The surface to be covered on this Comamonadaceae head-tail connector protein is largely the face of a helix, with leucines and alanines along its middle and charged residues at its edges. The binder, a 66-residue minibinder, starts with two helices laid across it. All structures and outcomes here are model predictions, untested by experiment.

Target: MITSLDLARRYCRASTSDDVLLTLLVEAAEGLAEKFLNRKVFADQVALDAALADGTAGDSPMVANAQFRAAVLEMVSDRYDKRGDQPTPAAMTRAERILWTDRVGLGV

Starting binder: MSAQDREILQRSADRVARAIVEHTPDPEDGRRQAREAIDLITEYLGFDRDDVRAAIERAVEAARRS

Predicted complex (target, then binder):
């Protein structure tokens, strides 16, 4: 989990009774962000270095930055407010715009 | 399913499974959360639902053993 549960809870103005839901939303949103970026994302440099040493970092690994966490929180809060529905296209578009410059593997 | 897609699915399933095991000690609640996670991951990542179910169920079983 790269984006902290505490930050997600505060961002969504949620209570601790929603921690399981928020955890699921964060993990799913981080997976979607990694798929969009076409790269594995690591919580910090220690985690990235361990994955490099282990051969599990992938082709274009990155350490999570503020933009990554902001994009995740956009998707989480939109889904949390609409519980049970998909994120709105506007929230998805904002998340993609935030992530765009870190995206890899687009060209030929 | 591509190798990259399988790796993304496995990574997401492992993280979600760990969250379920840590936060739902009651097995029946854990199964309910796993079903919700299957729906969410299928919806977000666009993979085949049966592939997502298999990945999450394997990951939850593995997380409970550790």
């Amino acid at each position: 989990m790269i984006t902290s549960l505490d930050l997600a809870r505060r961002y969504c103005r949620a209570s601790t009774s929603d921690d399981v839901l928020l955890t699921l939303l964060v993990e799913a949103a981080e997976g979607l962000a990694e798929k969009f970026l076409n790269r594995k994302v690591f919580a910090d440099q220690v985690a990235l270095d361990a994955a490099l040493a282990d051969g599990t970092a992938g082709d274009s690994p990155m350490v999570a930055n503020a933009q990554f966490r902001a994009a995740v929180l956009e998707m989480v809060s939109d889904r949390y407010d609409k519980r049970g529905d998909q994120p709105t296209p506007a929230a998805m578009t904002r998340a993609e715009r935030i992530l765009w410059t870190d995206r890899v593997g687009l060209g030929v | 399913m591509s190798a990259q897609d399988r790796e993304i699915l496995q990574r997401s399933a492992d993280r979600v499974a760990r969250a379920i095991v840590e936060h739902t000690p009651d097995p029946e609640d854990g199964r309910r959360q796993a079903r919700e996670a299957i729906d969410l991951i299928t919806e977000y990542l666009g993979f085949d639902r049966d592939d997502v179910r298999a990945a999450i169920e394997r990951a939850v079983e593995a997380a409970r053993r550790s």

Every mutation is in the binder, and each variant is built from, and compared with, the best design so far.

Would the R11K, T24I variant bind less well than the starting design?

Result: Yes, far less well in the prediction, with no reliable placement on the target. Binder Arg11 normally forms a salt bridge with target Glu34 and hydrogen-bonds to the backbone of target Val41, which shorter lysine may struggle to match. Binder Thr24, in a loop, only grazes the target.

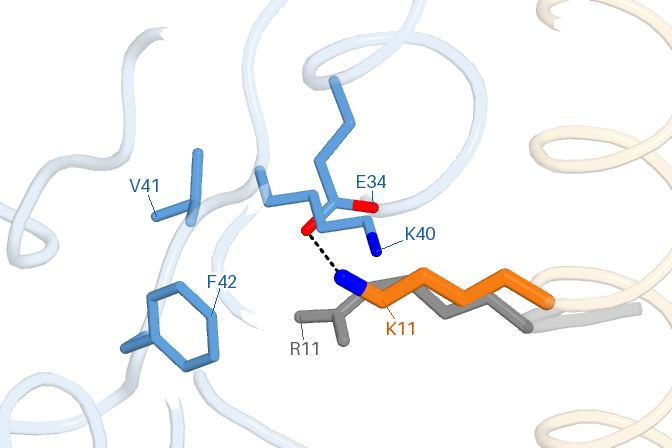
R11K near target Glu34, Lys40 and Val41, with the old side chain gray, the new one orange and target residues blue. Throughout, dashed lines are the polar contacts of just the one model drawn; the text follows the consensus of the predictions, so the two can differ.

Is I8Q with L40W an upgrade or a downgrade?

Result: A predicted downgrade, and the binder's position becomes uncertain. Its Ile8 lies against target Lys35, and its Leu40 against target Leu24, Leu25 and Ala28. Glutamine may be too polar, or tryptophan too bulky.

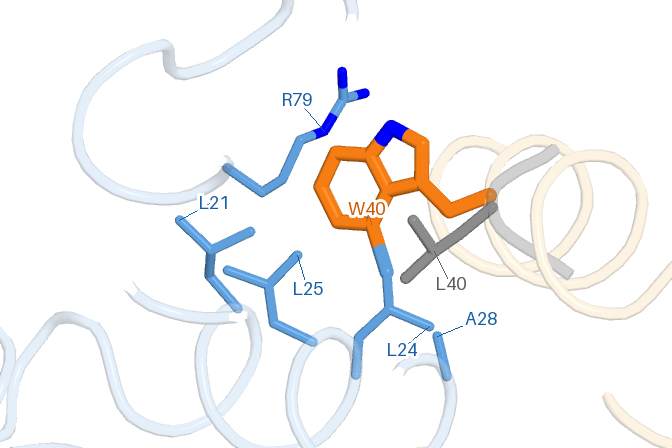
L40W beside target Leu24, Leu25 and Ala28.

Do R15Y, I20F and Y44S help or hurt?

Result: They hurt badly in the model, leaving no dependable complex. Binder Arg15 gives up the charge that pairs with target Glu27, Glu30 and Glu34, and binder Tyr44 loses the ring covering target Ala28, Ala29 and Leu32. Either could matter, as could added bulk near target Leu24.

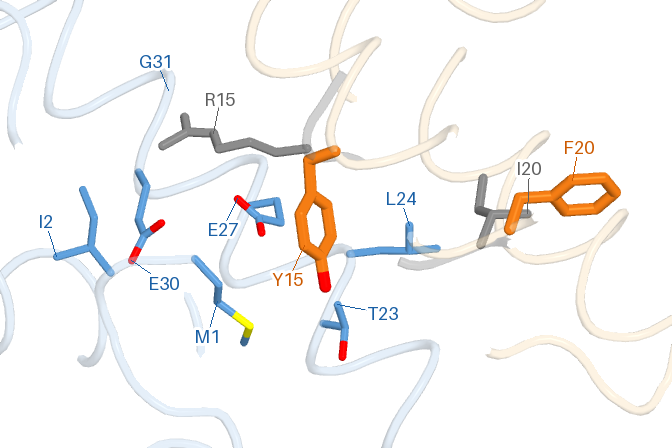
R15Y and I20F, overlaid on the earlier design's pose, near target Leu24, Glu27 and Glu30.

Do R15K, L40I and E43Q weaken or strengthen binding?

Result: They strengthen predicted binding, and all are carried forward. Binder Lys15 rests on target Glu27 without arginine's salt bridges, Ile40 keeps target Leu24 and Leu25, and Gln43 trades a salt bridge to target Arg79 for a hydrogen bond. Binder Glu36 now pairs with that arginine. The contacts do not readily explain the gain.

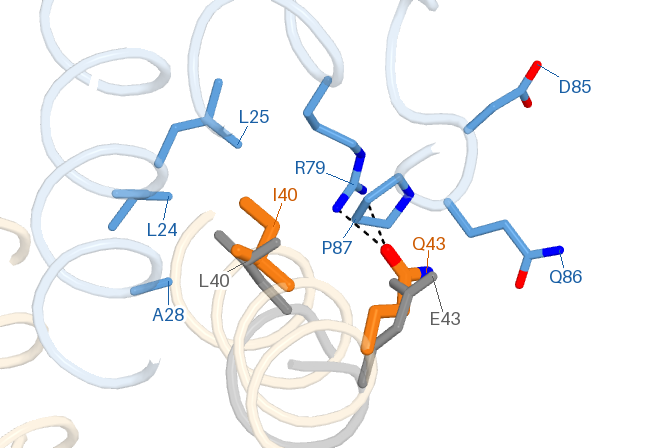
L40I and E43Q with target Leu24, Leu25, Arg79 and Gln86.

Where does S12E with K15Q belong: stronger binder, weaker binder or no change?

Result: A much weaker binder, as modelled, with no trustworthy pose. Binder Ser12 skims target Gly31, and Lys15 meets target Glu27. Adding negative charge while removing positive charge probably suits this acidic stretch poorly.

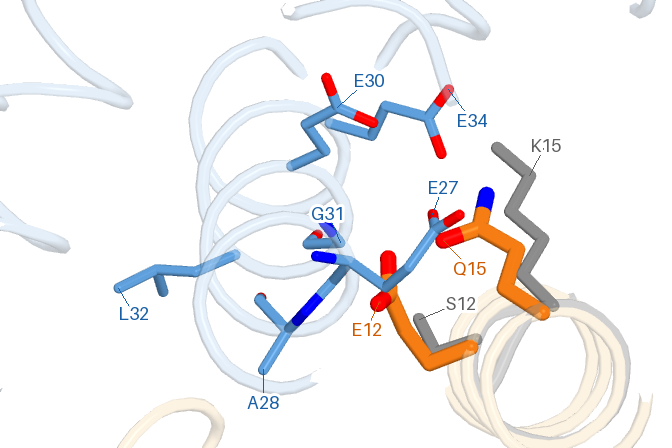
K15Q and S12E, overlaid on the earlier design's pose, near target Glu27, Gly31 and Glu34.

Would D5E with I8A bind less well than the best design so far?

Result: Yes, predicted binding falls sharply and placement is unreliable. Both positions in the binder's first helix face target Lys35. Glutamate preserves the charge, so suspicion falls on alanine, which may be too short to reach the lysine's hydrocarbon stem.

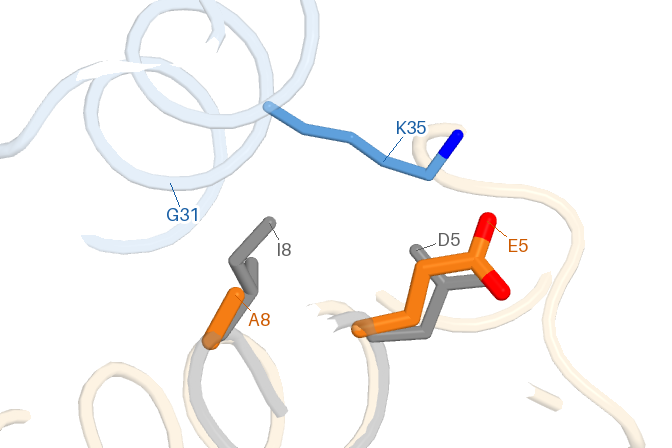
I8A and D5E, overlaid on the earlier design's pose, near target Gly31 and Lys35.

Is R11K with E36W an upgrade or a downgrade?

Result: A large computed downgrade, without a convincing pose. Tryptophan cannot keep binder Glu36's salt bridge to target Arg79 and may crowd target Leu24. R11K again accompanies a loss, hinting that target Glu34 prefers an arginine partner.

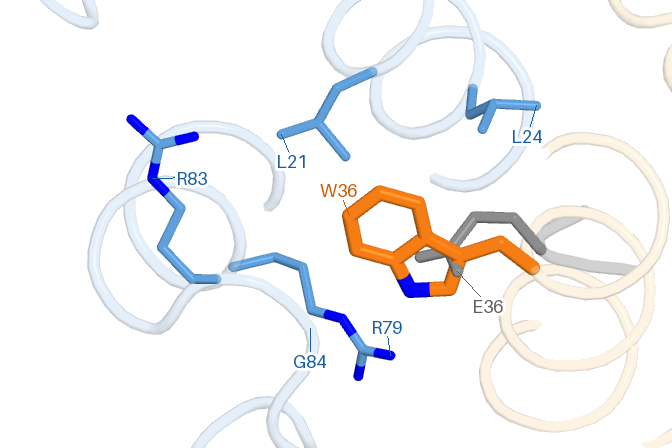
E36W near target Leu24 and Arg79.

Do E36T and L45F help or hurt?

Result: They help greatly in the prediction, and both stay. Binder Phe45 retains leucine's contacts with target Gly31 and Leu32 and extends to Lys35, which also gains a salt bridge from binder Asp5. Glycine's missing side chain plausibly leaves room for a ring. Binder Thr36 still touches target Leu24, and the bridge to Arg79 appears dispensable.

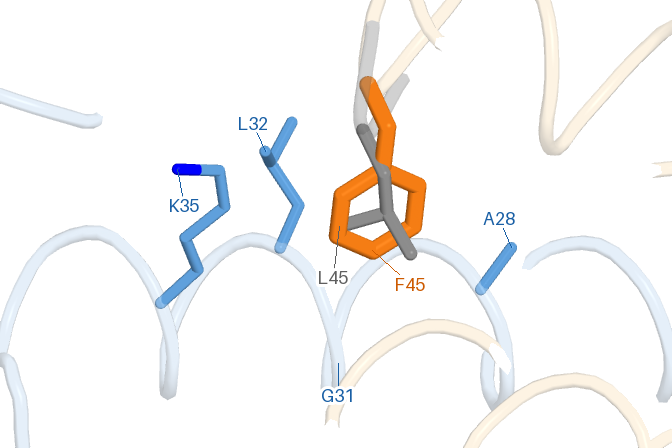
L45F against target Gly31, Leu32 and Lys35.

Do K15N, Q33L and F45M weaken or strengthen binding?

Result: They weaken predicted binding considerably. Binder Met45 falls short of target Lys35, and Asn15 meets target Glu27 without a positive charge. Binder Leu33 still touches target Val20, but Val16 loses target Leu24. The cost may be shared.

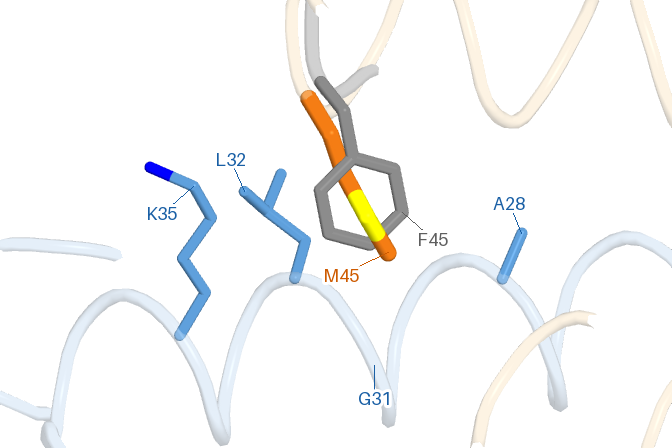
F45M with target Gly31, Leu32 and Lys35.

Is S12V with Y44L a stronger binder, a weaker one or unchanged?

Result: A predicted stronger binder, and now the best design so far. Binder Leu44 gives up tyrosine's hydrogen bond to the backbone of target Met75, but nestles against target Ala28, Leu32, Arg79 and Met92. Binder Val12 brushes target Glu27, Ala28 and Gly31. Both changes may improve the nonpolar fit.

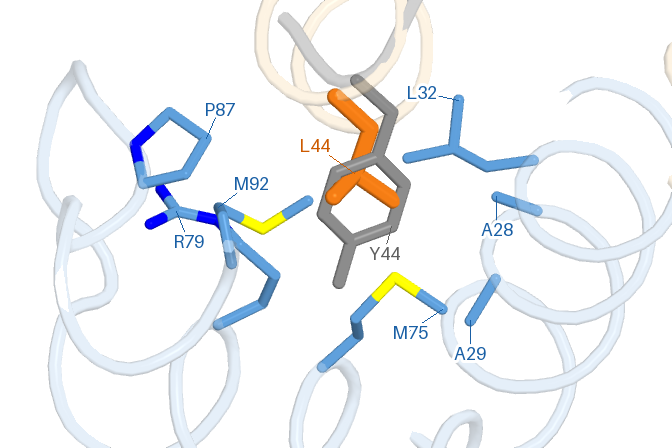
Y44L among target Ala28, Leu32, Arg79 and Met92.

Would K15Y with L44Q bind less well than the best design so far?

Result: Yes, far less well by prediction, with no credible placement. Glutamine resembles leucine in size, but its amide probably sits poorly between target Leu32 and Met92. Tyrosine meanwhile removes the charge facing target Glu27.

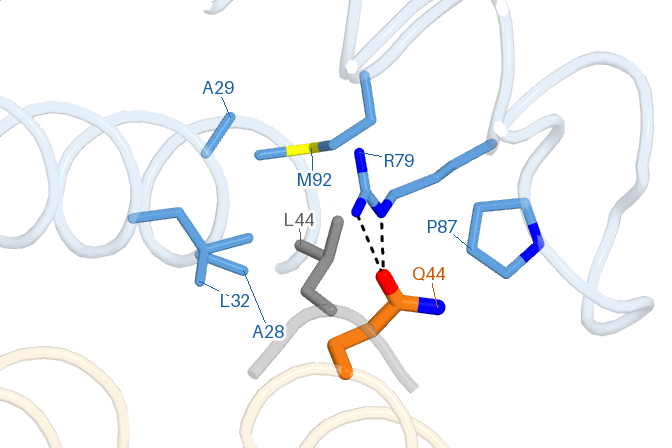
L44Q near target Leu32 and Met92.

Is I8T with I38V an upgrade or a downgrade?

Result: Neither; the model sees a sideways move, and it is not kept. Binder Thr8, branched like isoleucine, still leans on target Lys35. Binder position 38 has no lasting target contact with either residue.

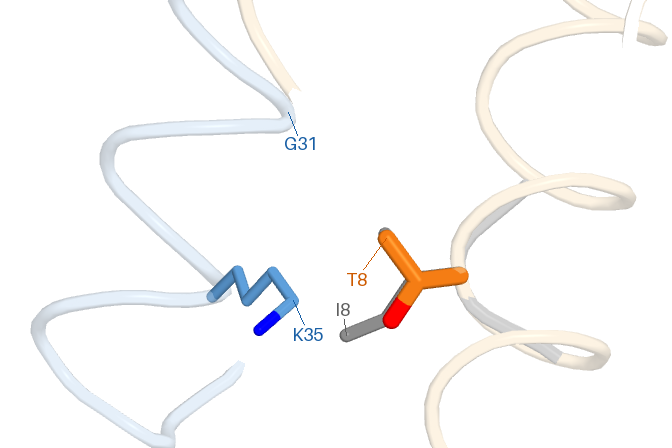
I8T beside target Gly31 and Lys35.

Do I40A and I41A help or hurt?

Result: They hurt predicted binding severely. In the binder's second helix, Ile40 rests on target Leu25 and Ile41 grazes target Ala28. The alanines make only glancing contacts and the binder shifts, suggesting that this bulk helps seat it.

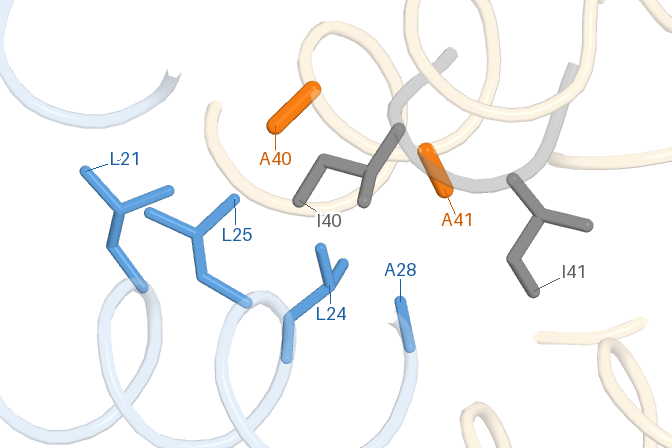
I40A and I41A near target Leu21, Leu24, Leu25 and Ala28.

Do Q4T and Q33Y weaken or strengthen binding?

Result: Neither; predicted binding is steady, and the pair is set aside. Binder Thr4 loses glutamine's hydrogen bond to target Asn38, while Tyr33 adds target Leu24 to its Val20 contact. These effects may be small, or may cancel.

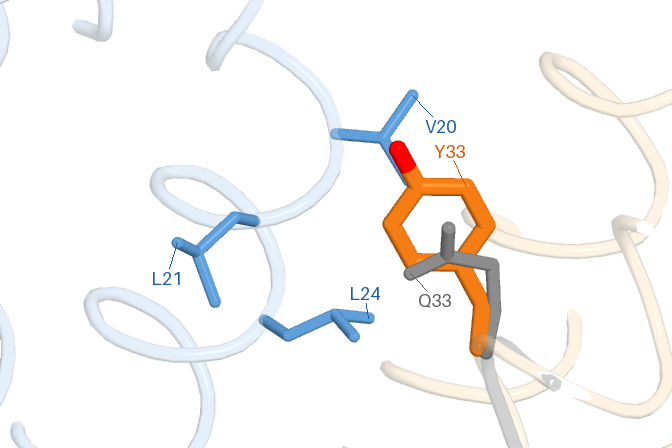
Q33Y with target Val20 and Leu24.

Where do I8Y, Q43M and F45Y land together: stronger, weaker or no change?

Result: Much weaker, as computed, and the pose is in doubt. Methionine cannot reproduce binder Gln43's hydrogen bonds to target Arg79 and the Gly84 backbone. The tyrosines may also crowd target Lys35 or bury a hydroxyl beside target Leu32.

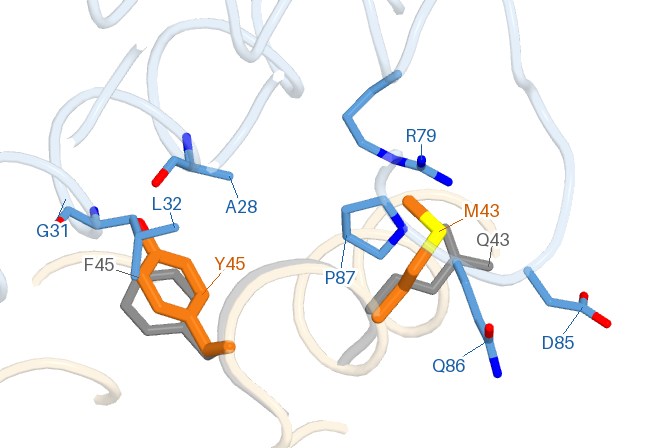
F45Y and Q43M, overlaid on the earlier design's pose, near target Leu32, Arg79 and Gln86.

Would the A3P, A13S, G30A variant bind less well than the best design so far?

Result: No, it is expected to bind about as well, and is not adopted. None of these helical binder positions keeps steady contact with the target, before or after.

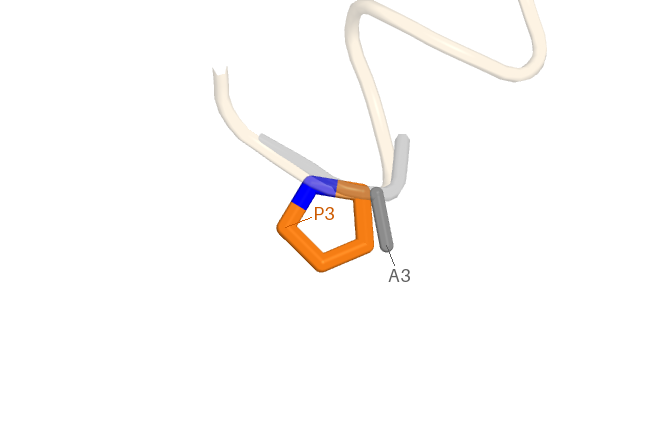
A3P, with no target residue close enough to draw.

Is the A19I, Q33L, L44E variant an upgrade or a downgrade?

Result: A modelled downgrade. Binder Glu44 forms a salt bridge with target Arg79 but abandons Ala28, Leu32 and Met92. That lost packing apparently outweighs both the bridge and the contacts that binder Ile19 and Leu33 gain with target Leu24.

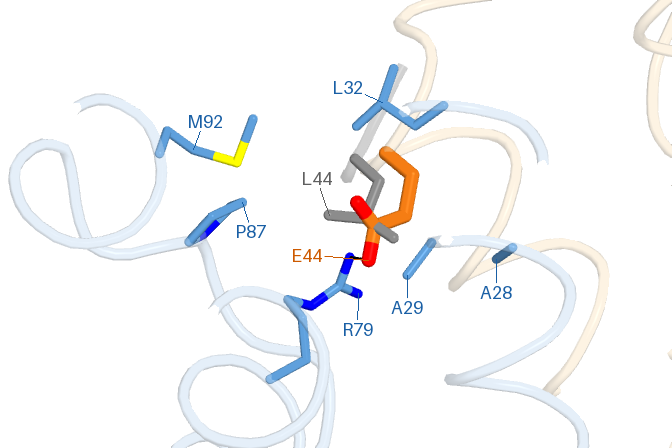
L44E with target Leu32, Arg79 and Met92.

Do K15Q, Q33L and L44I help or hurt?

Result: They hurt, by a wide predicted margin. Binder Ile44 misses target Met92, perhaps because it branches closer to the backbone than leucine. Binder Gln15 meets target Glu27 uncharged, and Leu33 stays on target Val20. Both have appeared in other losses, so isoleucine cannot be singled out.

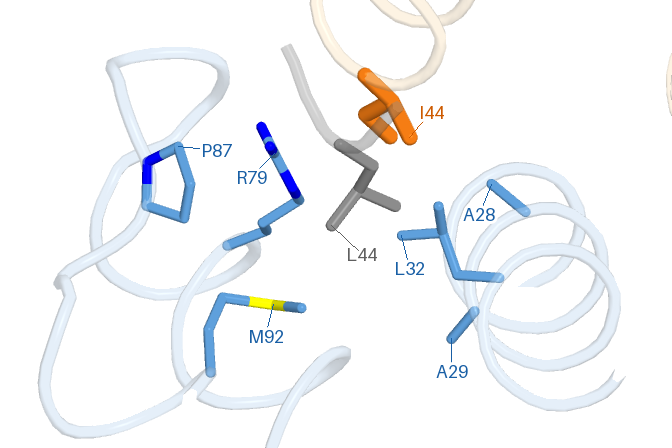
L44I among target Ala28, Leu32, Arg79 and Met92.

The best design overall carries S12V, R15K, E36T, L40I, E43Q, Y44L and L45F. It is predicted to bind far better than the start, with a confidently modelled interface.

Final binder: MSAQDREILQRVADKVARAIVEHTPDPEDGRRQARTAIDIITQLFGFDRDDVRAAIERAVEAARRS

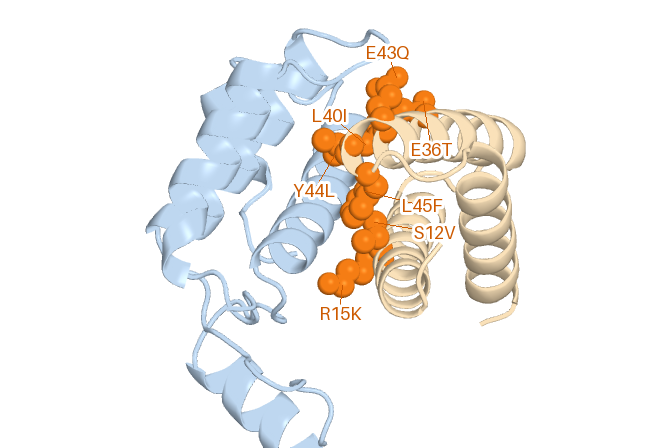
The final complex, target pale blue and binder pale orange, with side chains that differ from the start as orange spheres.

What does this target want? Mutations always came in groups, so individual preferences are inferred. The predictions favor a nonpolar center on the binder's second helix: isoleucine at 40 against target Leu25, leucine at 44 reaching target Leu32 and Met92, and phenylalanine at 45 over target Gly31, Leu32 and Lys35. Beside these, Gln43 supplies hydrogen bonds around target Arg79.

On the binder's first helix, they favor isoleucine or threonine at 8 against target Lys35, arginine at 11 for target Glu34, and a positive charge at 15 facing target Glu27. They argue against an acid at binder position 12, shrinking 40 and 41, tryptophan at 36 or 40, and trading the packing at 44 for a small polar residue or a salt bridge.